# Designing a minibinder against a streptococcal MarR regulator

The target is a MarR-family transcriptional regulator from Streptococcus. Its binding site is mostly helical, with hydrophobic side chains bordered by charged residues and short loops.

Target sequence: MNNPITELRQFANRLERFFDDYAKAYDVEGLGGPQGHVILYLTKHTGEDITIKVIEDELKISKSVTSNLIKRMEKNGFIKVMASQQDKRSKLLYLTEHGRAQAGKYEEFIDAVHVQMFKDIEMEHMRQAFKVFEQLRRNISEDCSAVGSSDDNVQKTQEEVTDA

The starting binder has 86 residues and meets the site with two helices.

Starting sequence: SSDDKPLNEEEREEVIRMKEMAKEFFDNFKETVTEIKEELEEELKNAGGEEAAVLRILIDVAENLLRIERILGLPVVRFLEKRLEQ

Structure prediction before any mutation:
């Protein structure tokens, strides 16, 4: 058995290979990662004014990384960048015809990936997992402020009895 | 309920909460691990010997966690979104 760091790396490598094999099969190599995310976002929000700032916030990436991503997507012919009519300092993003065609293929690819990835995982399994995470989040979030004023639960029971 | 059956109102609300929680989890995970990685990289600039070796290992762990998030985050949210579209 390998150590946990090696196991993590091997899992990431296997996950990437799985993803890449499907991307090759669906002819969307090169759209893995942020470019594909942007294409799907623009497809889902057709008819809305989408700025570079909206993409920055959606992907949770820095302004400089976002700018470079957008420049690359424009160079690849997936999007156009145009000045806003209402605010000339704002730049709006639109899918090109090529970008829309790639979005269709990418959507089929993602659908195939999630079907295989979640094979034999029922919604009830997901529901129980989220219930556990939700409860854990409540326990640790609520107690952060309260622990500063009332001690850890195990120790509080004994200390409160002696104080009272 | 079967994954093929339409969701009733209560089930739909539950799946919406699950999607919101998943998105928040992956966004927070990405942000937190990225911040930790950046802090480790800053510390590495002034580190040598064994300290530098440990920092590089931790940075490698952070990088692999981010690789995993990039692959899993979107499909998980899309799986829940697709259920809501039915």
């Amino acid at each position: 058995m390998n150590n946990p760091i090696t196991e993590l790396r091997q899992f990431a490598n296997r996950l990437e290979r799985f993803f890449d094999d499907y991307a090759k099969a669906y002819d969307v190599e090169g759209l893995g990662g942020p470019q594909g995310h942007v294409i799907l976002y623009l497809t889902k929000h057709t008819g809305e004014d989408i700025t570079i700032k909206v993409i920055e916030d959606e992907l949770k990436i820095s302004k400089s990384v976002t700018s470079n991503l957008i420049k690359r997507m424009e160079k690849n012919g997936f999007i156009k960048v145009m000045a806003s009519q209402q605010d000339k300092r704002s730049k709006l993003l639109y899918l090109t015809e090529h970008g829309r065609a790639q979005a269709g293929k990418y959507e089929e690819f993602i659908d195939a990936v999630h079907v295989q990835m979640f094979k034999d995982i029922e919604m009830e399994h997901m529901r129980q997992a989220f219930k556990v995470f939700e409860q854990l989040r409540r326990n640790i979030s609520e107690d952060c402020s309260a622990v500063g004023s009332s001690d850890d639960n195990v120790q509080k029971t004994q200390e409160e009895v002696t104080d009272a | 309920s079967s994954d093929d059956k339409p969701l009733n109102e209560e089930e739909r609300e539950e799946v919406i909460r699950m999607k919101e929680m998943a998105k928040e989890f992956f966004d927070n995970f990405k942000e937190t691990v990225t911040e930790i990685k950046e802090e480790l990289e800053e510390e590495l600039k002034n580190a040598g010997g064994e300290e530098a070796a440990v920092l590089r290992i931790l940075i490698d762990v952070a990088e692999n966690l981010l690789r995993i998030e990039r692959i899993l985050g979107l499909p998980v949210v899309r799986f829940l979104e697709k259920r809501l579209e039915q």

All structures and outcomes here are computer predictions, with no laboratory measurement behind them. Each round changes the binder and compares it with the reference, the best design so far.

## Round 1: L74E

Binder Leu74, in helix 2, lightly touches target Leu40, Tyr106 and Ile110. The change brings a large predicted loss, and no reliable pose emerges. These largely nonpolar surroundings probably cannot compensate a glutamate for the water it must shed.

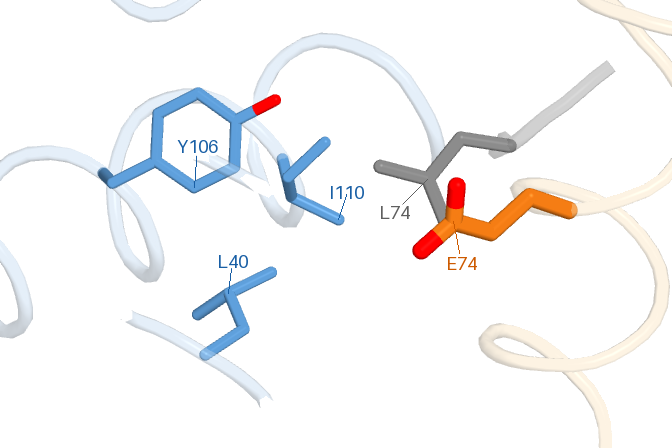
L74E is shown near target Leu40, Tyr106 and Ile110, with the old side chain gray, the new one orange and target residues blue. Each close-up shows one of several predicted models, with close polar atoms joined by dashes; the text counts only contacts that most of the models share.

## Round 2: V76T

In helix 2, binder Val76 rests against target Phe118. Predicted binding is essentially unchanged with threonine, so the reference stays. The pose shifts, and the backbone of Thr76 hydrogen-bonds to target His114. Helix 1 gains packing on target Phe130 while binder Phe79 leaves target Met123, so the effects may cancel.

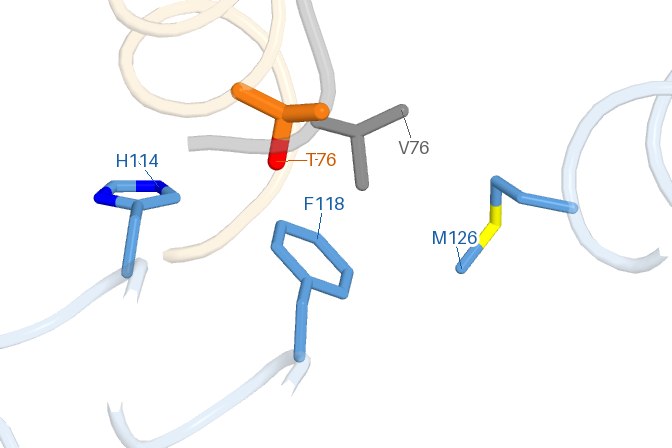
V76T is shown with target His114, Phe118 and Met126.

## Round 3: R67K and P75A

Both positions lie in helix 2. Binder Arg67 touches target Ala12, hydrogen-bonds to Asn13 and forms a salt bridge with Glu16, while binder Pro75 sits against target Val113 and Met117. The variant is a better predicted binder and becomes the reference.

Lys67 pairs with target Glu16 and Asp20 and touches Gly32, and Ala75 meets target His114. Helix 2 gives up contacts with target Ile5, Leu8 and Arg9 but reaches His37. Lysine may suit the acidic patch, and removing proline may regularize the helix, but the effects cannot be separated.

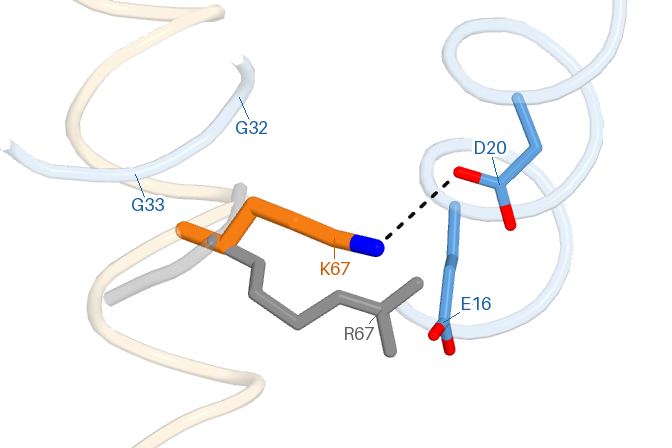
R67K is shown with target Glu16, Asp20, Gly32 and Gly33, the old binder laid onto the new pose.

## Round 4: S2E

Binder Ser2, in the N-terminal loop, has no lasting target contact. The result is a predicted tie, and the change is dropped. Glu2 finds no steady partner either, which probably explains why the added charge matters little.

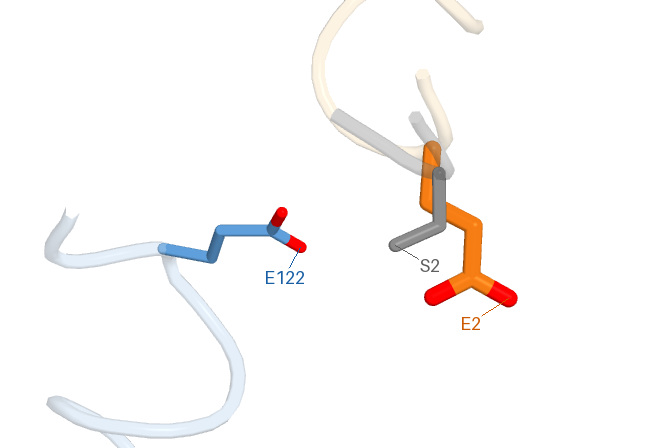
S2E is shown with target Glu122.

## Round 5: E24R

Binder Glu24, in helix 1, forms a salt bridge with target Arg137. Reversing its charge gives no clear predicted gain or loss, and the reference holds. Arg24 makes no stable contact, suggesting that the bridge contributes little.

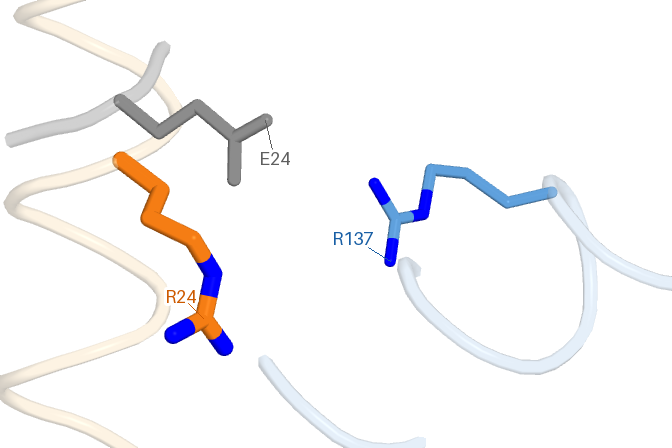
E24R is shown with target Arg137.

## Round 6: E11I and L72V

Binder Glu11, in helix 1, has no regular partner, while Leu72, in helix 2, lies against target Phe19 and Met117. Together the changes make a poorer predicted binder and are discarded.

Ile11 grazes target Arg127, and Val72 keeps leucine's partners. Binder Asp3 loses its hold on target Glu122 and Met123. That may matter, as may valine's shorter reach, but neither change is tested alone.

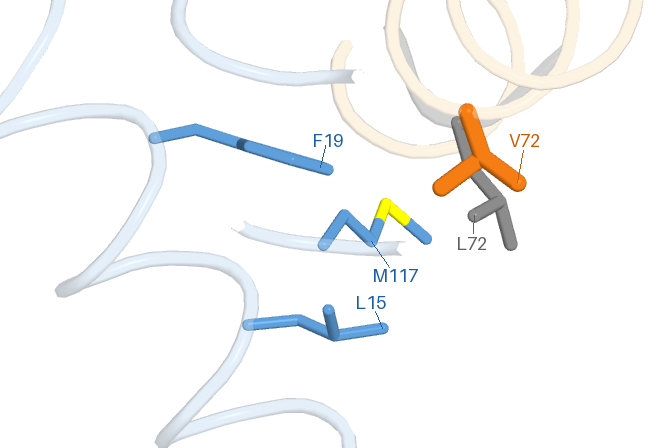
L72V is shown with target Leu15, Phe19 and Met117.

## Round 7: F79L

The ring of binder Phe79, in helix 2, nestles among target His114, Phe118, Met123 and Met126. A predicted loss follows, so phenylalanine stays. Leu79 no longer reaches Met126 but keeps the other partners, and probably fills this hydrophobic patch less completely.

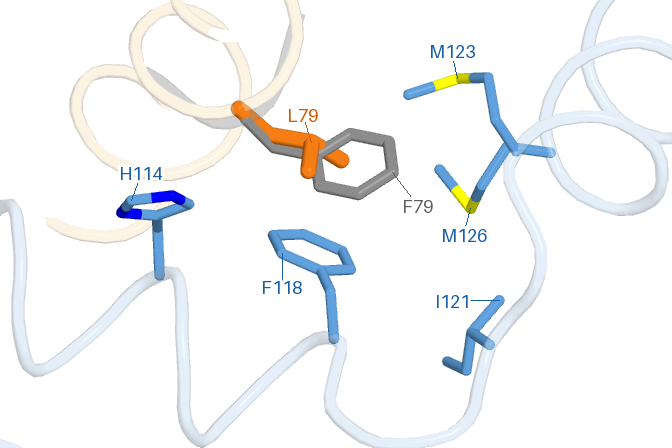
F79L is shown with target His114, Phe118, Ile121, Met123 and Met126.

## Round 8: I68M

Binder Ile68, in helix 2, contacts target Ala12, Leu15 and Glu16. The variant is an equally good predicted binder and is not adopted. Met68 trades Ala12 for target Phe19, and binder Lys67 loses its bridge to Glu16. The position appears to tolerate different nonpolar shapes.

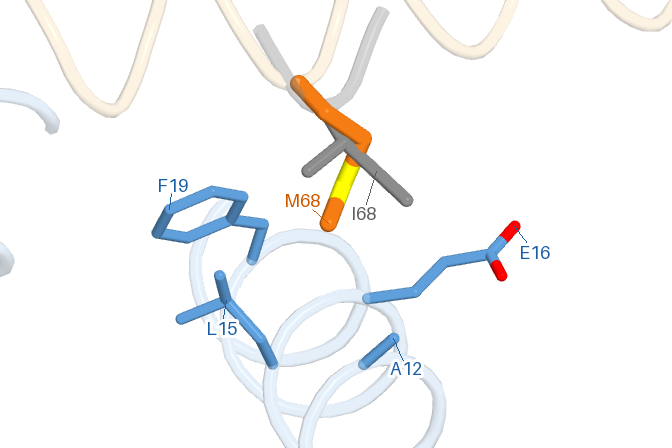
I68M is shown with target Ala12, Leu15, Glu16 and Phe19.

## Round 9: S1R, M18Y and A22L

Binder Ser1, at the N-terminus, brushes target Glu122. In helix 1, Met18 lies against target Met126, Arg127 and Phe130, and Ala22 also touches Phe130. This combination is a much poorer predicted binder and is set aside.

Arg1 has no steady partner, Tyr18 loses Met126, and Leu22 still meets Phe130. Binder Asp3 detaches from target Glu122 and Met123. The larger side chains may crowd the area around Phe130, though no single change can be blamed.

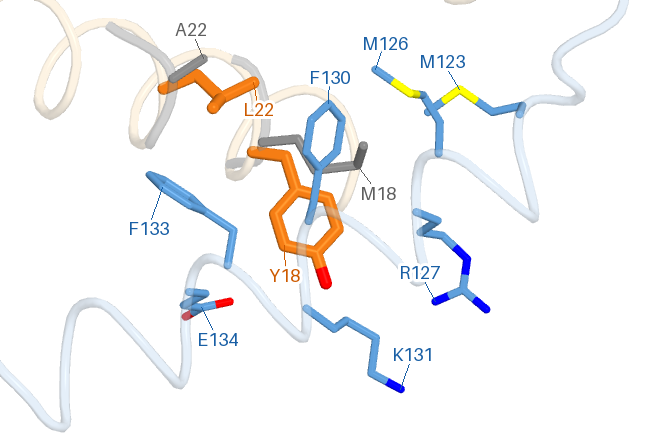
M18Y and A22L are shown with target Met123, Met126, Arg127, Phe130, Lys131, Phe133 and Glu134.

## Round 10: L72M

Binder Leu72 spans target Phe19 and Met117 from helix 2. Methionine leaves predicted binding level, and leucine is retained. Met72 keeps only Met117, while binder Lys82 settles against target His114. A flexible side chain of similar size seems an adequate substitute.

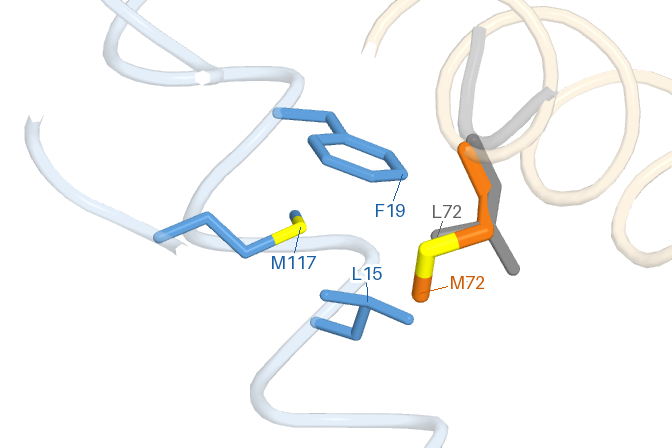
L72M is shown with target Leu15, Phe19 and Met117.

## Round 11: I71F, R78H and K82S

Along helix 2, binder Ile71 touches target Phe19, Gly32 and Phe109. Binder Arg78 forms salt bridges with target Glu107 and Asp111 and leans on Ile110 and His114, while binder Lys82 skims Asp111 and His114. The set yields neither a predicted gain nor a loss and is not kept.

Phe71 now meets target Leu15, Glu16 and Phe19. His78 hydrogen-bonds to Asp111, and Ser82 to His114. These hydrogen bonds may help offset the lost salt bridges.

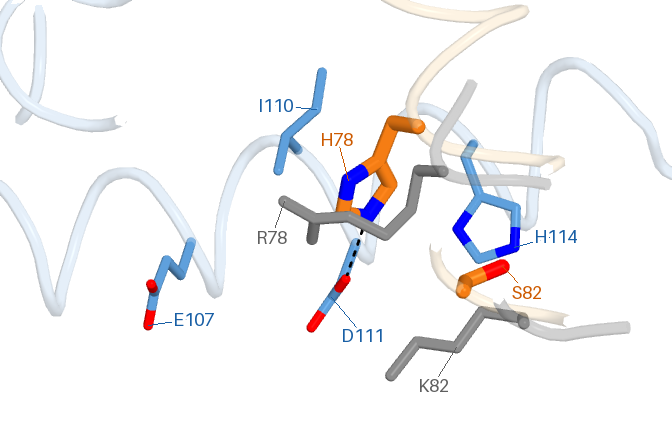
R78H and K82S are shown with target Glu107, Ile110, Asp111 and His114.

## Round 12: K30F, I68V and L80F

Binder Lys30, in helix 1, lies against target Leu59 and hydrogen-bonds to its backbone. In helix 2, Ile68 touches target Ala12, Leu15 and Glu16, and Leu80 touches target Met123. The outcome is a predicted gain, and all three changes enter the reference.

Phe30 rests on target Pro34 and Ile61, Val68 exchanges Ala12 for target Phe19, and Phe80 extends across target Met123, Met126 and Phe130. The rings plausibly bury more nonpolar surface, although the credit belongs to the set.

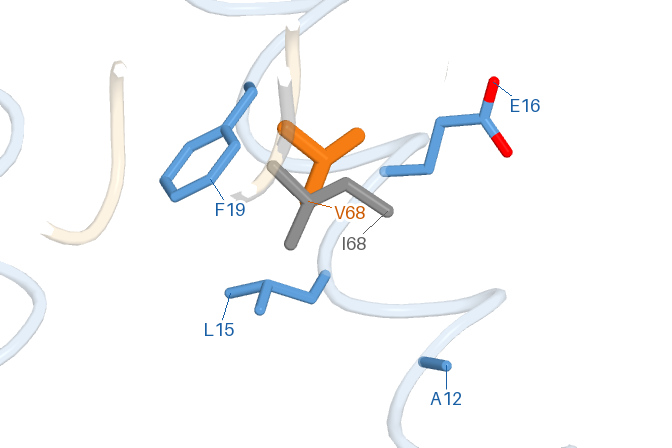
I68V is shown with target Ala12, Leu15, Glu16 and Phe19.

## Round 13: V15M and E38Q

In helix 1, binder Val15 touches target Met123, and Glu38 hydrogen-bonds to target Ser64 while resting on Val65. The pair produces a predicted loss, leaving the reference in place.

Met15 still meets Met123, but Gln38 only grazes target Ser62. Binder Phe30 also slips off target Pro34. A charged carboxylate may hold the serine region better than an amide, though Met15 could share the blame.

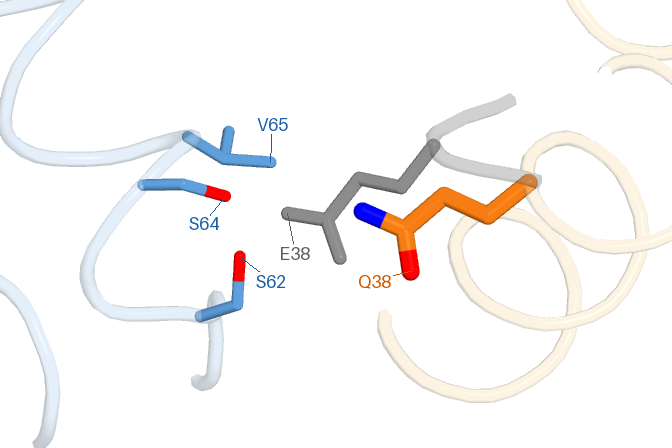
E38Q is shown with target Ser62, Ser64 and Val65.

## Round 14: N64D

Binder Asn64, in helix 2, makes glancing contact with target Glu16. Aspartate gives a comparable predicted binder and is not carried forward. Asp64 forms a salt bridge with target Arg9, but binder Lys67 loses target Asp20 and binder Phe30 loses target Pro34. The new pairing seems to come at the expense of existing ones.

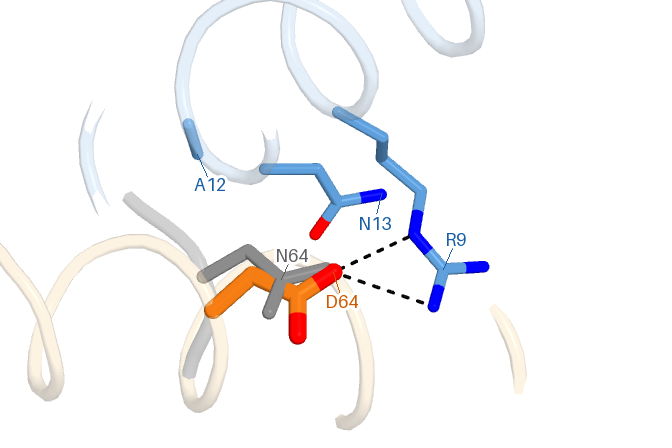
N64D is shown with target Arg9, Ala12 and Asn13, the old binder laid onto the new pose.

## Round 15: V76T

Binder Val76 still rests on target Phe118, and the change from round 2 now meets a reference altered in rounds 3 and 12. This time it makes a better predicted binder, which becomes the reference.

Thr76, close to valine in shape, keeps Phe118. The new contacts appear in helix 1, where binder Phe30, Glu31 and Thr34 meet target Leu59, Lys60 and Ile61, respectively. Local contacts do not explain the gain. It may reflect an adjustment in fit that depends on the earlier changes.

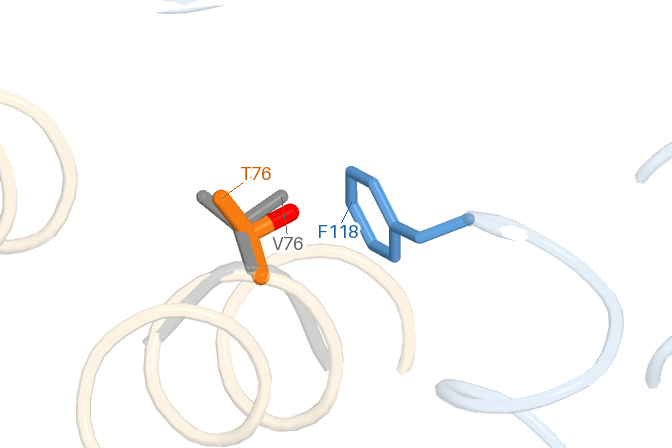
V76T is shown with target Phe118.

## Round 16: K67R, A75L and R83H

In helix 2, binder Lys67 pairs with target Asp20 and touches Gly32, Ala75 meets target His114, and Arg83 lies against target Met123. The predicted loss is large, and the changes are discarded.

Arg67 keeps Gly32 but lacks the salt bridge, and His83 stays on Met123. Leu75 contacts target Phe19, Ile110, Val113 and His114, while binder Asp3 and Glu31 lose target contacts. Leucine may wedge the surfaces apart despite touching more residues, but its effect is not isolated.

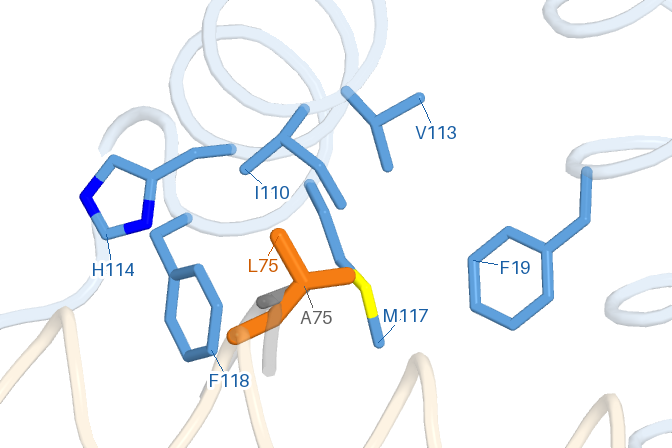
A75L is shown with target Phe19, Ile110, Val113, His114, Met117 and Phe118.

## The resulting design

The best design overall comes from round 15 and carries K30F, R67K, I68V, P75A, V76T and L80F. It is a much better predicted binder than the start, with a confidently modelled interface.

Final sequence: SSDDKPLNEEEREEVIRMKEMAKEFFDNFFETVTEIKEELEEELKNAGGEEAAVLRILIDVAENLLKVERILGLATVRFFEKRLEQ

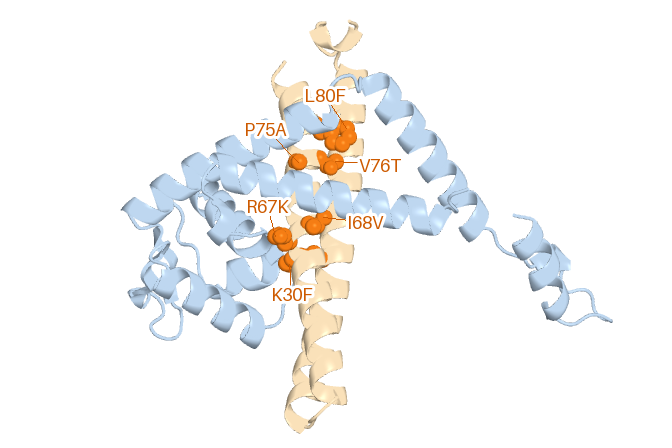
The final complex shows the target in pale blue, the binder in pale orange and side chains that differ from the start as orange spheres.

## What the target wants

The predictions favor a largely nonpolar face on helix 2. Binder positions 68, 71 and 72 cover the area around target Phe19 and accept some variation in hydrophobic shape. Leu74 faces target Leu40 and Ile110, while Phe79 and Phe80 cover the patch around target Met123 and Met126. The best design pairs these with a small residue at 75 and threonine at 76, whose benefit depends on context.

On helix 1, the favored design places Met18 against target Phe130, Phe30 against target Pro34 and Ile61, and Glu38 by target Ser62. Around the hydrophobic face, binder Lys67, Arg78 and Glu81 complement target Asp20, Asp111 and Lys44, respectively, though making or breaking an individual salt bridge can leave predicted binding unchanged.

The clearest things to avoid are a negative charge at binder position 74 and leucine in place of the ring at 79. Added bulk at 18, 22 or 75 also warrants caution, although those predicted losses come only from combined changes.